# Antibody substitutions at the surface of HypC

The target is the hydrogenase assembly protein HypC from Candidatus Komeilibacteria.

Target sequence: MCFTIPRKIVSVHGTVAVLEDGTEADIEGIPGCRPDDYLFVTSGIAIERIDKDDGDASRRLIKKTYVEISNRN

Starting antibody Fv, numbered sequentially along each chain: VH: EVQLVESGGGLVQPGGSLRLSCAASGFDLLEYAMHWVRQAPGKGLEWVASIVAVLGKTSYADSVKGRFTISADTSKNTAYLQMNSLRAEDTAVYYCARALETDDDPFGLYSGLDYWGQGTLVTVSS VL: DIQMTQSPSSLSASVGDRVTITCRASQSVYDYLAWYQQKPGKAPKLLIYSADTLQSGVPSRFSGSRSGTDFTLTISSLQPEDFATYYCQQSFGGPLTFGQGTKVEIK

Modelled complex:
């Protein structure tokens, strides 16, 4: 099973964000994207922006949750 | 103490198969990204495959796609590399390695490989 | 794939010398670069991650820096135990890739 995580922006070029894993996201519908912010991306399109601090915390919580779910099985 | 122990290497003919094991102790393999990295005799390091067990994500070098499969059995705290259709150029010492995790990189996606096993030799020769 | 080109391929230096090894990426890898030390017959050991962050337990004579796509590992005062081969490795995109290595020999 593959889980989705928010991914960090490393650079922004017009309507495109480059992410930490080398992939790109279309950010045309998402204002205010900056390096170190995080994005939820579906099919190459950014659907939500999270600032750095909230994104860092969210990634840690998501990991804790996924580990807990996996251990219950 | 964190320890990784590879096993399963040996001599195999071209077209043959081997399964390598990486037994982990001192940490939960579910929580860390794991990698296989190989080194041909007298040569440099080459990344082979990765698994992030908690995300169910695997990745492969182009040179091994379709032939090698990385997997993990979290109940045994062991990662595996199934190697099929082996070629002479697959001859190498195979290391398993654990990705470093930090507060900023809890999935170990880009922080380097902080623990390595001793390696297991795979020789593909007629 | 992102190519990592190390230079020099080998060098000889005396104990106490300042040693500099460089690694050039074929495209931006941002700060997603690590440095490893490998001694003969042993597994690599992580020295530096995130371009300039010293791994726990690594002596402070080791440091890393970045200028664009050029990365540098510096050993400020070479010690006898630093005789080894050094590798850079990027983890930004696609397949992880290593430089070809730099062998450091002590005169």
């Amino acid at each position: 099973m593959c889980f989705t995580i928010p991914r960090k922006i490393v650079s922004v070029h017009g309507t495109v964000a480059v992410l930490e894993d080398g992939t790109e996201a279309d950010i045309e519908g998402i204002p205010g994207c900056r390096p170190d912010d995080y994005l939820f991306v579906t099919s190459g399109i950014a659907i939500e922006r999270i600032d750095k601090d909230d994104g860092d915390a969210s990634r840690r919580l998501i990991k804790k949750t996924y580990v807990e779910i996996s251990n219950r099985n | 103490e964190v320890q990784l122990v590879e096993s399963g290497g040996g001599l195999v003919q071209p077209g043959g198969s081997l399964r390598l094991s990486c037994a982990a102790s001192g940490f939960d393999l579910l929580e860390y990204a794991m990698h296989w990295v190989r080194q041909a005799p007298g040569k440099g390091l080459e990344w082979v495959a990765s698994i992030v067990a908690v995300l169910g994500k695997t990745s492969y070098a182009d040179s091994v796609k379709g032939r090698f499969t990385i997997s993990a059995d979290t109940s045994k705290n062991t990662a595996y590399l199934q190697m099929n259709s082996l070629r002479a150029e697959d001859t190498a010492v195979y290391y398993c390695a654990r990705a470093l995790e930090t507060d900023d990189d809890p999935f170990g996606l880009y922080s380097g490989l902080d623990y390595w096993g001793q390696g297991t030799l795979v020789t593909v020769s007629s | 794939d992102i190519q990592m080109t190390q230079s020099p391929s080998s060098l000889s230096a005396s104990v106490g010398d300042r040693v500099t090894i460089t690694c050039r990426a074929s495209q931006s890898v941002y700060d997603y670069l690590a440095w490893y030390q490998q001694k003969p017959g042993k597994a690599p050991k992580l020295l530096i991650y995130s371009a300039d962050t010293l791994q726990s337990g690594v002596p402070s004579r080791f440091s890393g820096s970045r200028s664009g796509t050029d990365f540098t590992l510096t050993i400020s005062s070479l010690q006898p135990e630093d005789f080894a081969t050094y590798y850079c490795q990027q983890s930004f995109g696609g397949p992880l890739t290593f430089g070809q290595g730099t062998k450091v020999e002590i005169k």

All structures and binding effects here come from computational prediction, not laboratory measurement.

## CDR-H2 and the surrounding loops

Problem: Each candidate is compared with the template, the best design so far. H: and L: mark the antibody's heavy and light chains, and unprefixed residues belong to the target. What does H:V54Q+H:G56P do in CDR-H2?

Solution: Predicted affinity is lower, so the starting design remains the template. H:V54 packs against Y66 and V67 on a target helix, whereas the longer, polar glutamine keeps only Y66. H:P56 merely grazes M1, where glycine had no stable contact. Lost hydrophobic packing or a stiffened loop could be responsible.

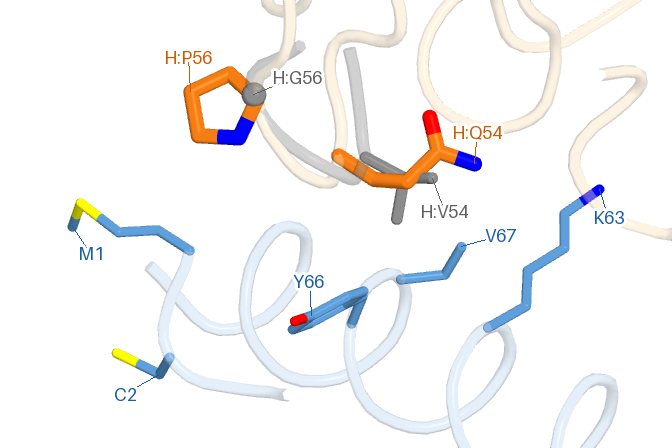
H:V54Q+H:G56P near target M1, Y66 and V67, with old side chains gray, new ones orange and target residues blue. Throughout, dashed lines are the polar contacts of just the one model drawn; the discussion ignores those that don't recur across predictions.

Problem: How does L:S91T, in CDR-L3, compare?

Solution: Predicted binding is essentially unchanged, and the template stays. Neither serine nor threonine holds a contact with the target, so the extra methyl group apparently has little to offer or disturb.

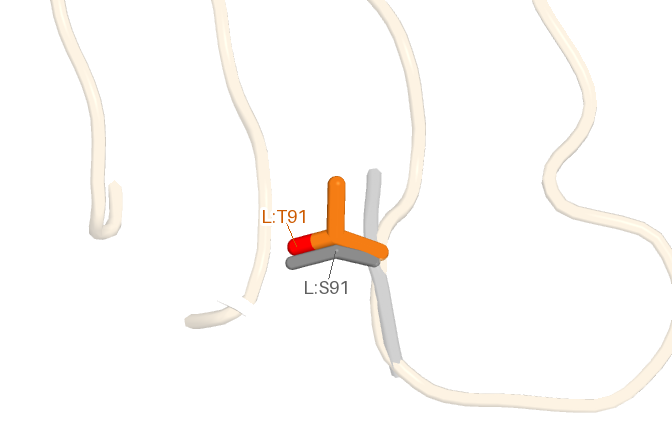
L:S91T, with no target residue close enough to be drawn.

Problem: What follows from H:L109G, in CDR-H3?

Solution: This candidate scores far below the template and is dropped. The leucine has no stable target contact, yet with glycine the complex cannot be placed confidently. A side chain here may support the loop's shape, which flexible glycine would loosen.

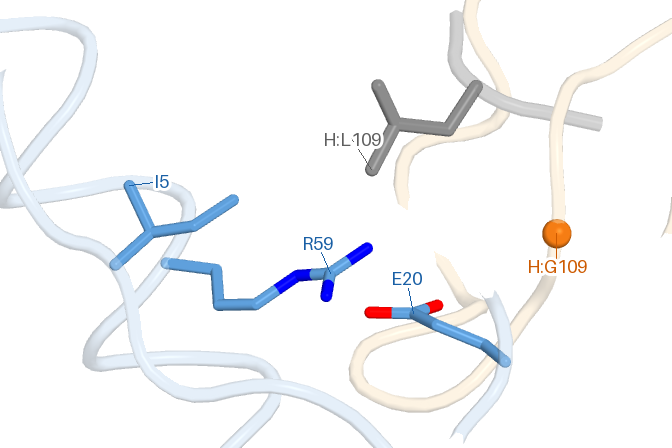
H:L109G laid onto the earlier design's pose, with target I5, E20 and R59.

Problem: Does H:L55I, in CDR-H2, alter predicted binding?

Solution: It scores about level with the template, which is retained. Isoleucine packs against I5 and Y66 just as leucine does. This hydrophobic patch seems to accept either branching pattern at the same side-chain size.

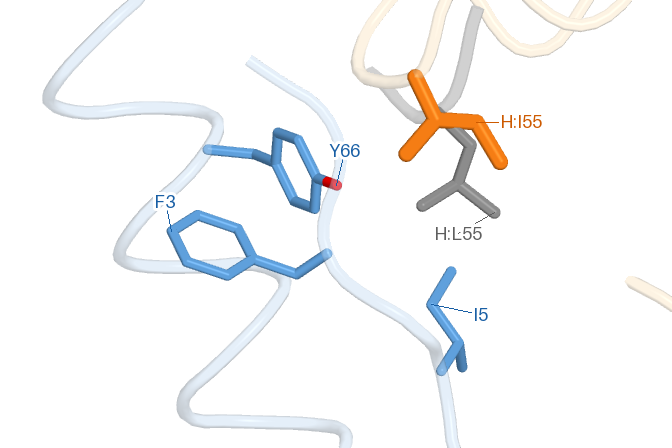
H:L55I beside target F3, I5 and Y66.

Problem: What happens with L:Y30I, in CDR-L1?

Solution: Predicted affinity stays about the same, and the substitution is not adopted. The tyrosine rests on V10 and S11 in a target strand and hydrogen-bonds to S11. Isoleucine keeps only V10, and L:Y32 loses its own V10 contact. The S11 bond therefore looks dispensable, perhaps because water can readily replace it.

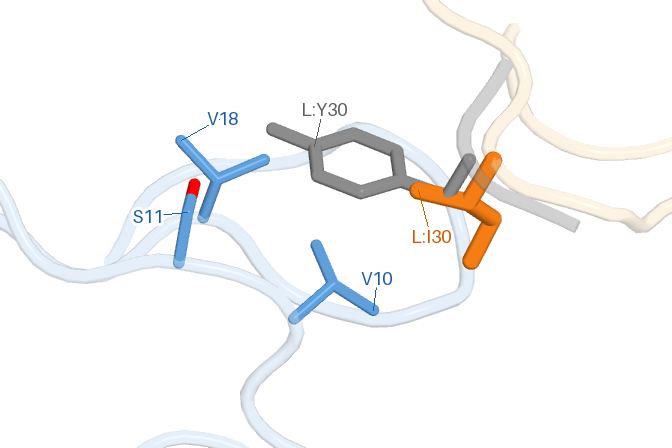
L:Y30I beside target V10, S11 and V18.

## CDR-H3 and neighbouring CDR-L3

Problem: How does H:L109E+L:L96Y, spanning CDR-H3 and CDR-L3, fare?

Solution: The modelled interface improves, and this becomes the template. Where leucine had no lasting contact, H:E109 forms a salt bridge with R7. H:Y110 gains a hydrogen bond to R7 and packing against D21. These gains appear to outweigh the like charges now close together, H:E109 with E20 and H:K57 with R7. Position L:96 stays off the target with either residue, but the tyrosine could help indirectly, so the credit belongs to the pair.

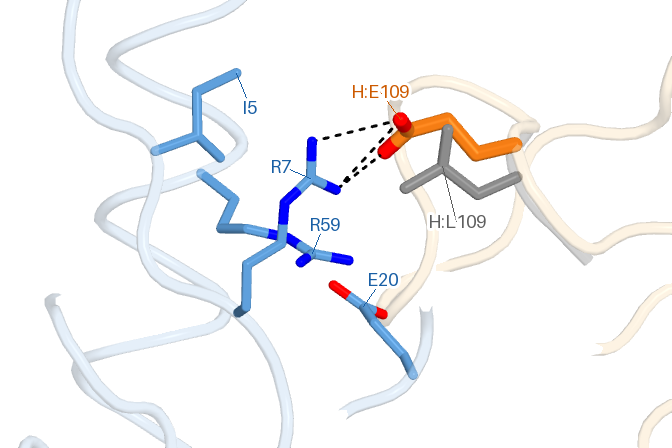
H:L109E among target I5, R7, E20 and R59.

Problem: What is the effect of H:G112P, near the end of CDR-H3?

Solution: It is predicted to improve binding and joins the template. Neither residue has a stable target contact, so the effect seems indirect. H:F107 gains packing against I62, and the backbones of L:G93 and E20 form a hydrogen bond, while H:Y110 loses its bond to R7. Proline restricts backbone rotation and may hold the loop in a shape that fits.

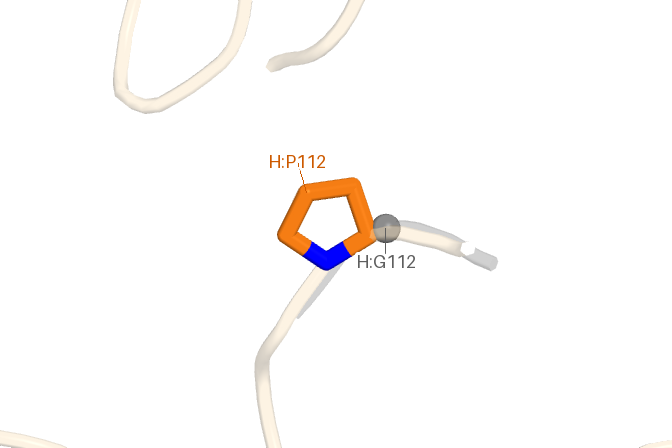
H:G112P, with no target residue within drawing range.

Problem: Where does H:Y110I+L:G93L, in CDR-H3 and CDR-L3, land?

Solution: Far below the template, so neither substitution is kept. H:Y110 lies against E20 and D21 in a target loop, but isoleucine only brushes E20. L:L93 loses glycine's backbone bond to E20 and just reaches D21. Also gone are H:D104's backbone bond to R59 and L:F92's packing on V10. Branched, nonpolar side chains may suit this acidic loop poorly, though their separate effects are unknown.

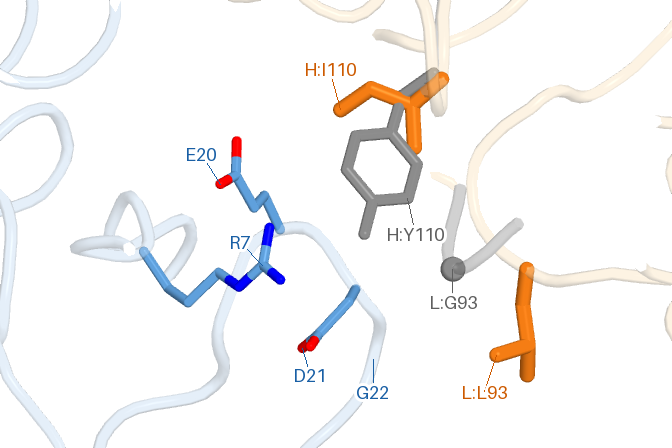
H:Y110I+L:G93L near target R7, E20, D21 and G22.

Problem: What does H:A99G do at the base of CDR-H3?

Solution: Predicted affinity is much lower, and alanine stays. Neither residue holds on to the target, but the H:F107 contact with I62 and the L:G93 bond to E20 disappear, while H:Y110 regains R7. This reverses the contact changes seen with H:G112P, suggesting that a firm loop base matters.

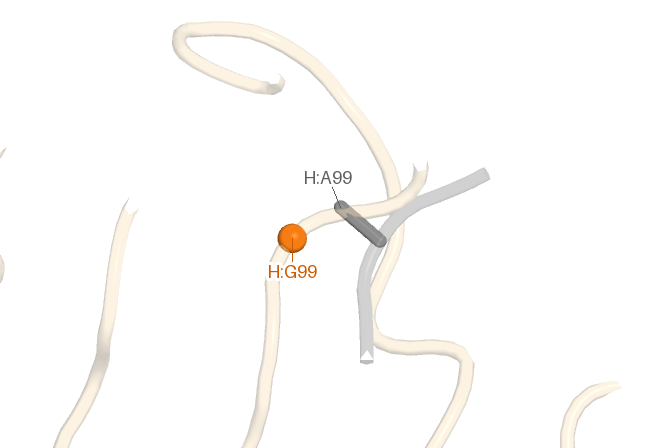
H:A99G, with no target residue near enough to show.

## The helical face and the hydrophobic patches

Problem: How does the model respond to H:L30S+H:E101A, in CDR-H1 and CDR-H3?

Solution: The modelled interface deteriorates sharply, and the template stands. H:L30 packs against V67 and S70, whereas serine only skims them and N71. Alanine cannot keep H:E101's salt bridge with K63. H:V54 also loses V67, and L:G93 its bond to E20. Hydrophobic cover and charge pairing along the helix go together, so either loss could dominate.

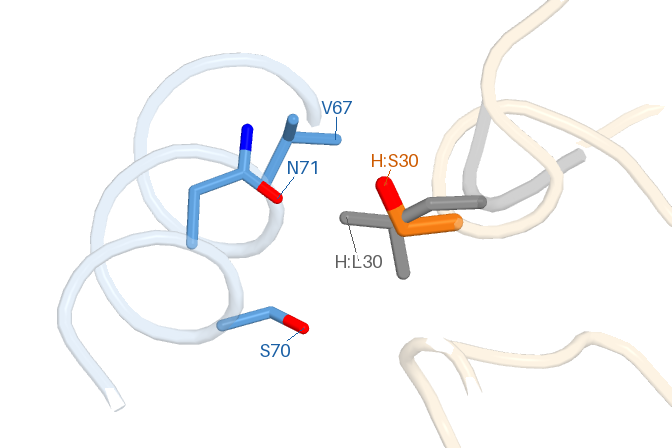
H:L30S beside target V67, S70 and N71.

Problem: What comes of L:Y32F, in CDR-L1?

Solution: Predicted binding is greatly reduced, so tyrosine is retained. Phenylalanine keeps the packing against V10 and adds E20, and H:Y110 regains R7. However, L:F92 loses V10 and L:G93 loses its E20 bond. The hydroxyl may help organize the light-chain loops, but the contacts do not fully explain so large a drop.

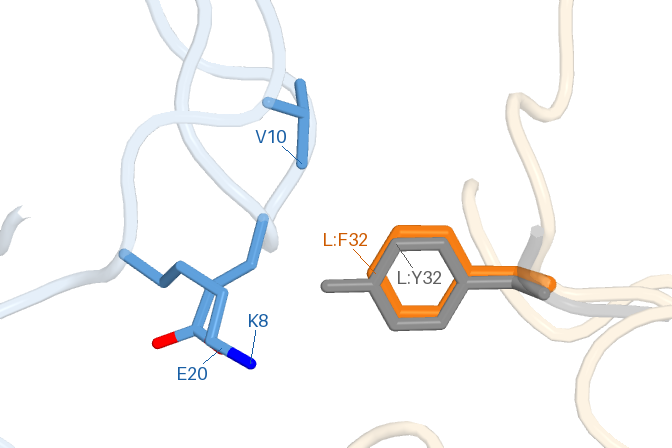
L:Y32F near target K8, V10 and E20.

Problem: How does H:E31D+H:E101D, shortening acidic side chains in CDR-H1 and CDR-H3, compare?

Solution: It scores well below the template, by a large margin, and is set aside. H:D31 keeps the glutamate's backbone hydrogen bond to K63, and H:D101 keeps the salt bridge with the same lysine. These preserved contacts do not explain the result.

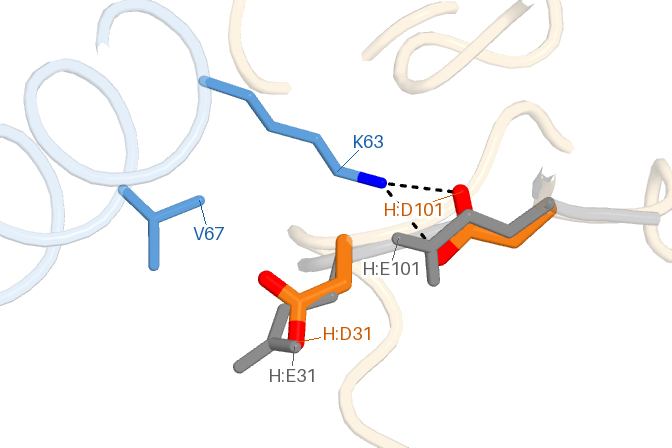
H:E31D+H:E101D with target K63 and V67.

Problem: What does H:L55A mean for CDR-H2?

Solution: It is predicted to impair binding severely and is not kept. Leucine packs against I5 and Y66, while the alanine variant yields no reliable bound arrangement. Since isoleucine was tolerated, the likely requirement is enough hydrophobic bulk to reach both residues.

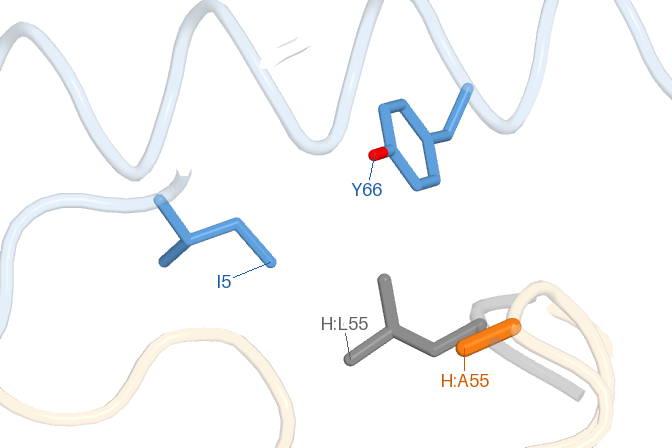
H:L55A laid onto the earlier design's pose, with target I5 and Y66.

Problem: What happens when CDR-H3 carries H:P106G+H:Y110L?

Solution: The candidate scores far below the template, which carries on. H:P106 rests against R59 and R60 and makes a backbone hydrogen bond to K63, while H:Y110 covers E20 and D21. With both replaced, the model cannot settle on a binding position. Greater flexibility and the loss of the aromatic surface may each contribute.

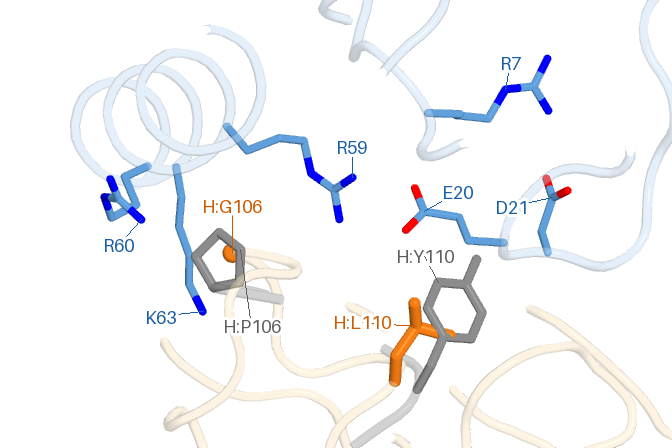
H:P106G+H:Y110L among target R7, E20, D21, R59, R60 and K63.

## CDR-L3 and the heavy-chain contacts

Problem: What does L:G93N do in CDR-L3?

Solution: Predicted binding is reduced, and glycine stays. Its backbone hydrogen bond with E20 is lost, and asparagine makes only a glancing contact with D21. As with the earlier leucine, this side chain may hinder the close approach of the two backbones.

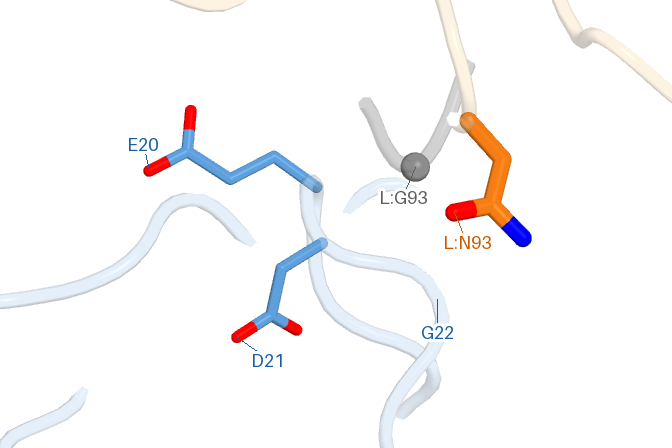
L:G93N beside target E20, D21 and G22.

Problem: How does H:E101D+L:P95T, in CDR-H3 and CDR-L3, fare?

Solution: Predicted affinity is higher, and both substitutions enter the template. H:E101 pairs with K63, whereas H:D101 forms salt bridges with both R60 and K63. H:Y110 recovers its bond to R7, and H:D104 loses its backbone bond to R59. Position L:95 has no stable target contact before or after. The added charge pairing plausibly helps, but H:E101D also appeared in a much poorer candidate with H:E31D. Its value may depend on context, and L:P95T may share the credit.

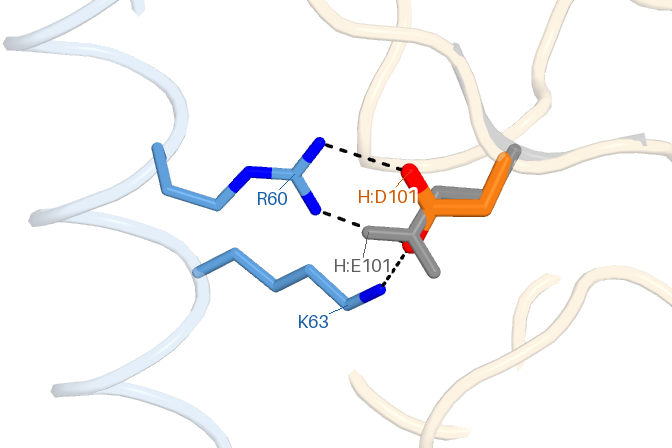
H:E101D with target R60 and K63.

Problem: What results from L:Y32D+L:G93E, in CDR-L1 and CDR-L3?

Solution: The modelled interface deteriorates, so the template is unchanged. Aspartate gives up L:Y32's packing against V10. L:E93 keeps the backbone bond to E20 and adds packing against D21 and G22, so a side chain here need not break that bond. The missing ring, or extra negative charge near an acidic loop, could account for the decline.

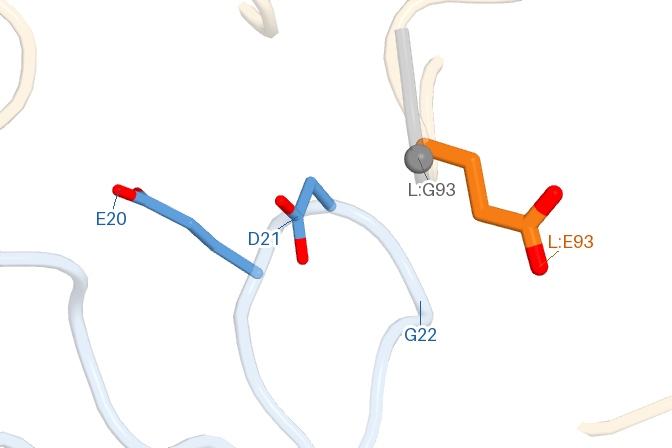
L:G93E beside target E20, D21 and G22.

Problem: What is the effect of H:V54A+H:Y110L, in CDR-H2 and CDR-H3?

Solution: The pair is predicted to impair binding and is not carried forward. Valine's packing against Y66 and V67 dwindles to light touches on those residues and S70. H:L110 still packs against E20 but loses D21 and, lacking a hydroxyl, the bond to R7. Both sites lose contact, and either may be responsible.

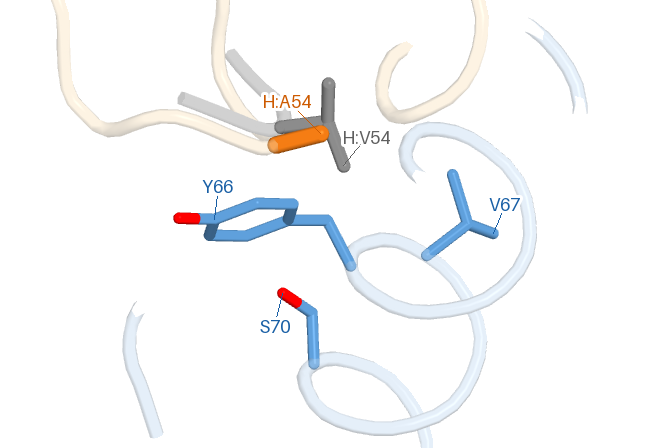
H:V54A near target Y66, V67 and S70.

## The whole interface

The best design carries H:E101D+H:L109E+H:G112P+L:P95T+L:L96Y. It scores far above the starting design, and its interface is predicted with confidence.

Final sequence: VH: EVQLVESGGGLVQPGGSLRLSCAASGFDLLEYAMHWVRQAPGKGLEWVASIVAVLGKTSYADSVKGRFTISADTSKNTAYLQMNSLRAEDTAVYYCARALDTDDDPFGEYSPLDYWGQGTLVTVSS VL: DIQMTQSPSSLSASVGDRVTITCRASQSVYDYLAWYQQKPGKAPKLLIYSADTLQSGVPSRFSGSRSGTDFTLTISSLQPEDFATYYCQQSFGGTYTFGQGTKVEIK

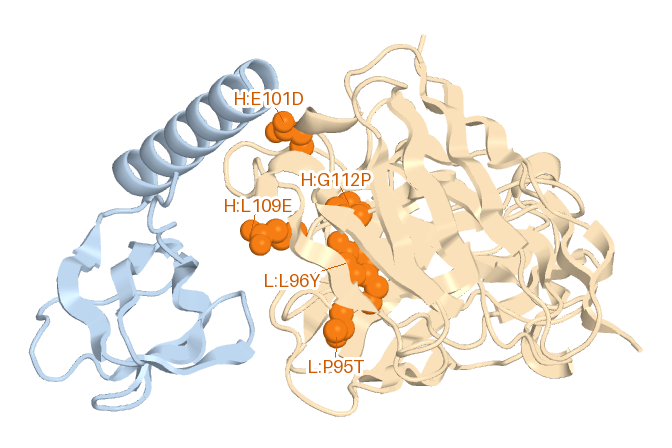
The final complex, with the target pale blue, the binder pale orange and side chains that differ from the start as orange spheres.

The predictions favor an acidic CDR-H3 facing the target's basic residues. H:D101 pairs with R60 and K63, H:D103 with R60, H:D104 with K8, H:D105 with R59 and H:E109 with R7. These roles are read from the modelled contacts, as none of these acids was tested in isolation.

They also favor hydrophobic cover over I5 and the helical face: H:L30 on V67 and S70, H:V54 on Y66 and V67, leucine or isoleucine at H:55 on I5 and Y66, and H:F107 on I5, I62 and K63, with H:P106 against R59 and R60. Around V10 and the E20 loop, the preferred residues are tyrosines at H:110 and L:32 and glycine at L:93, alongside the ring of L:F92. L:30 accepts tyrosine or isoleucine.

Residues without target contacts matter too, and the predictions favor alanine at H:99 and proline at H:112, probably for loop support. They argue against glycine at H:99 or H:109, alanine at H:55, phenylalanine at L:32 and asparagine at L:93. On evidence from paired substitutions only, they also discourage shrinking H:L30, H:V54 or H:P106, or exchanging H:Y110 for an aliphatic side chain.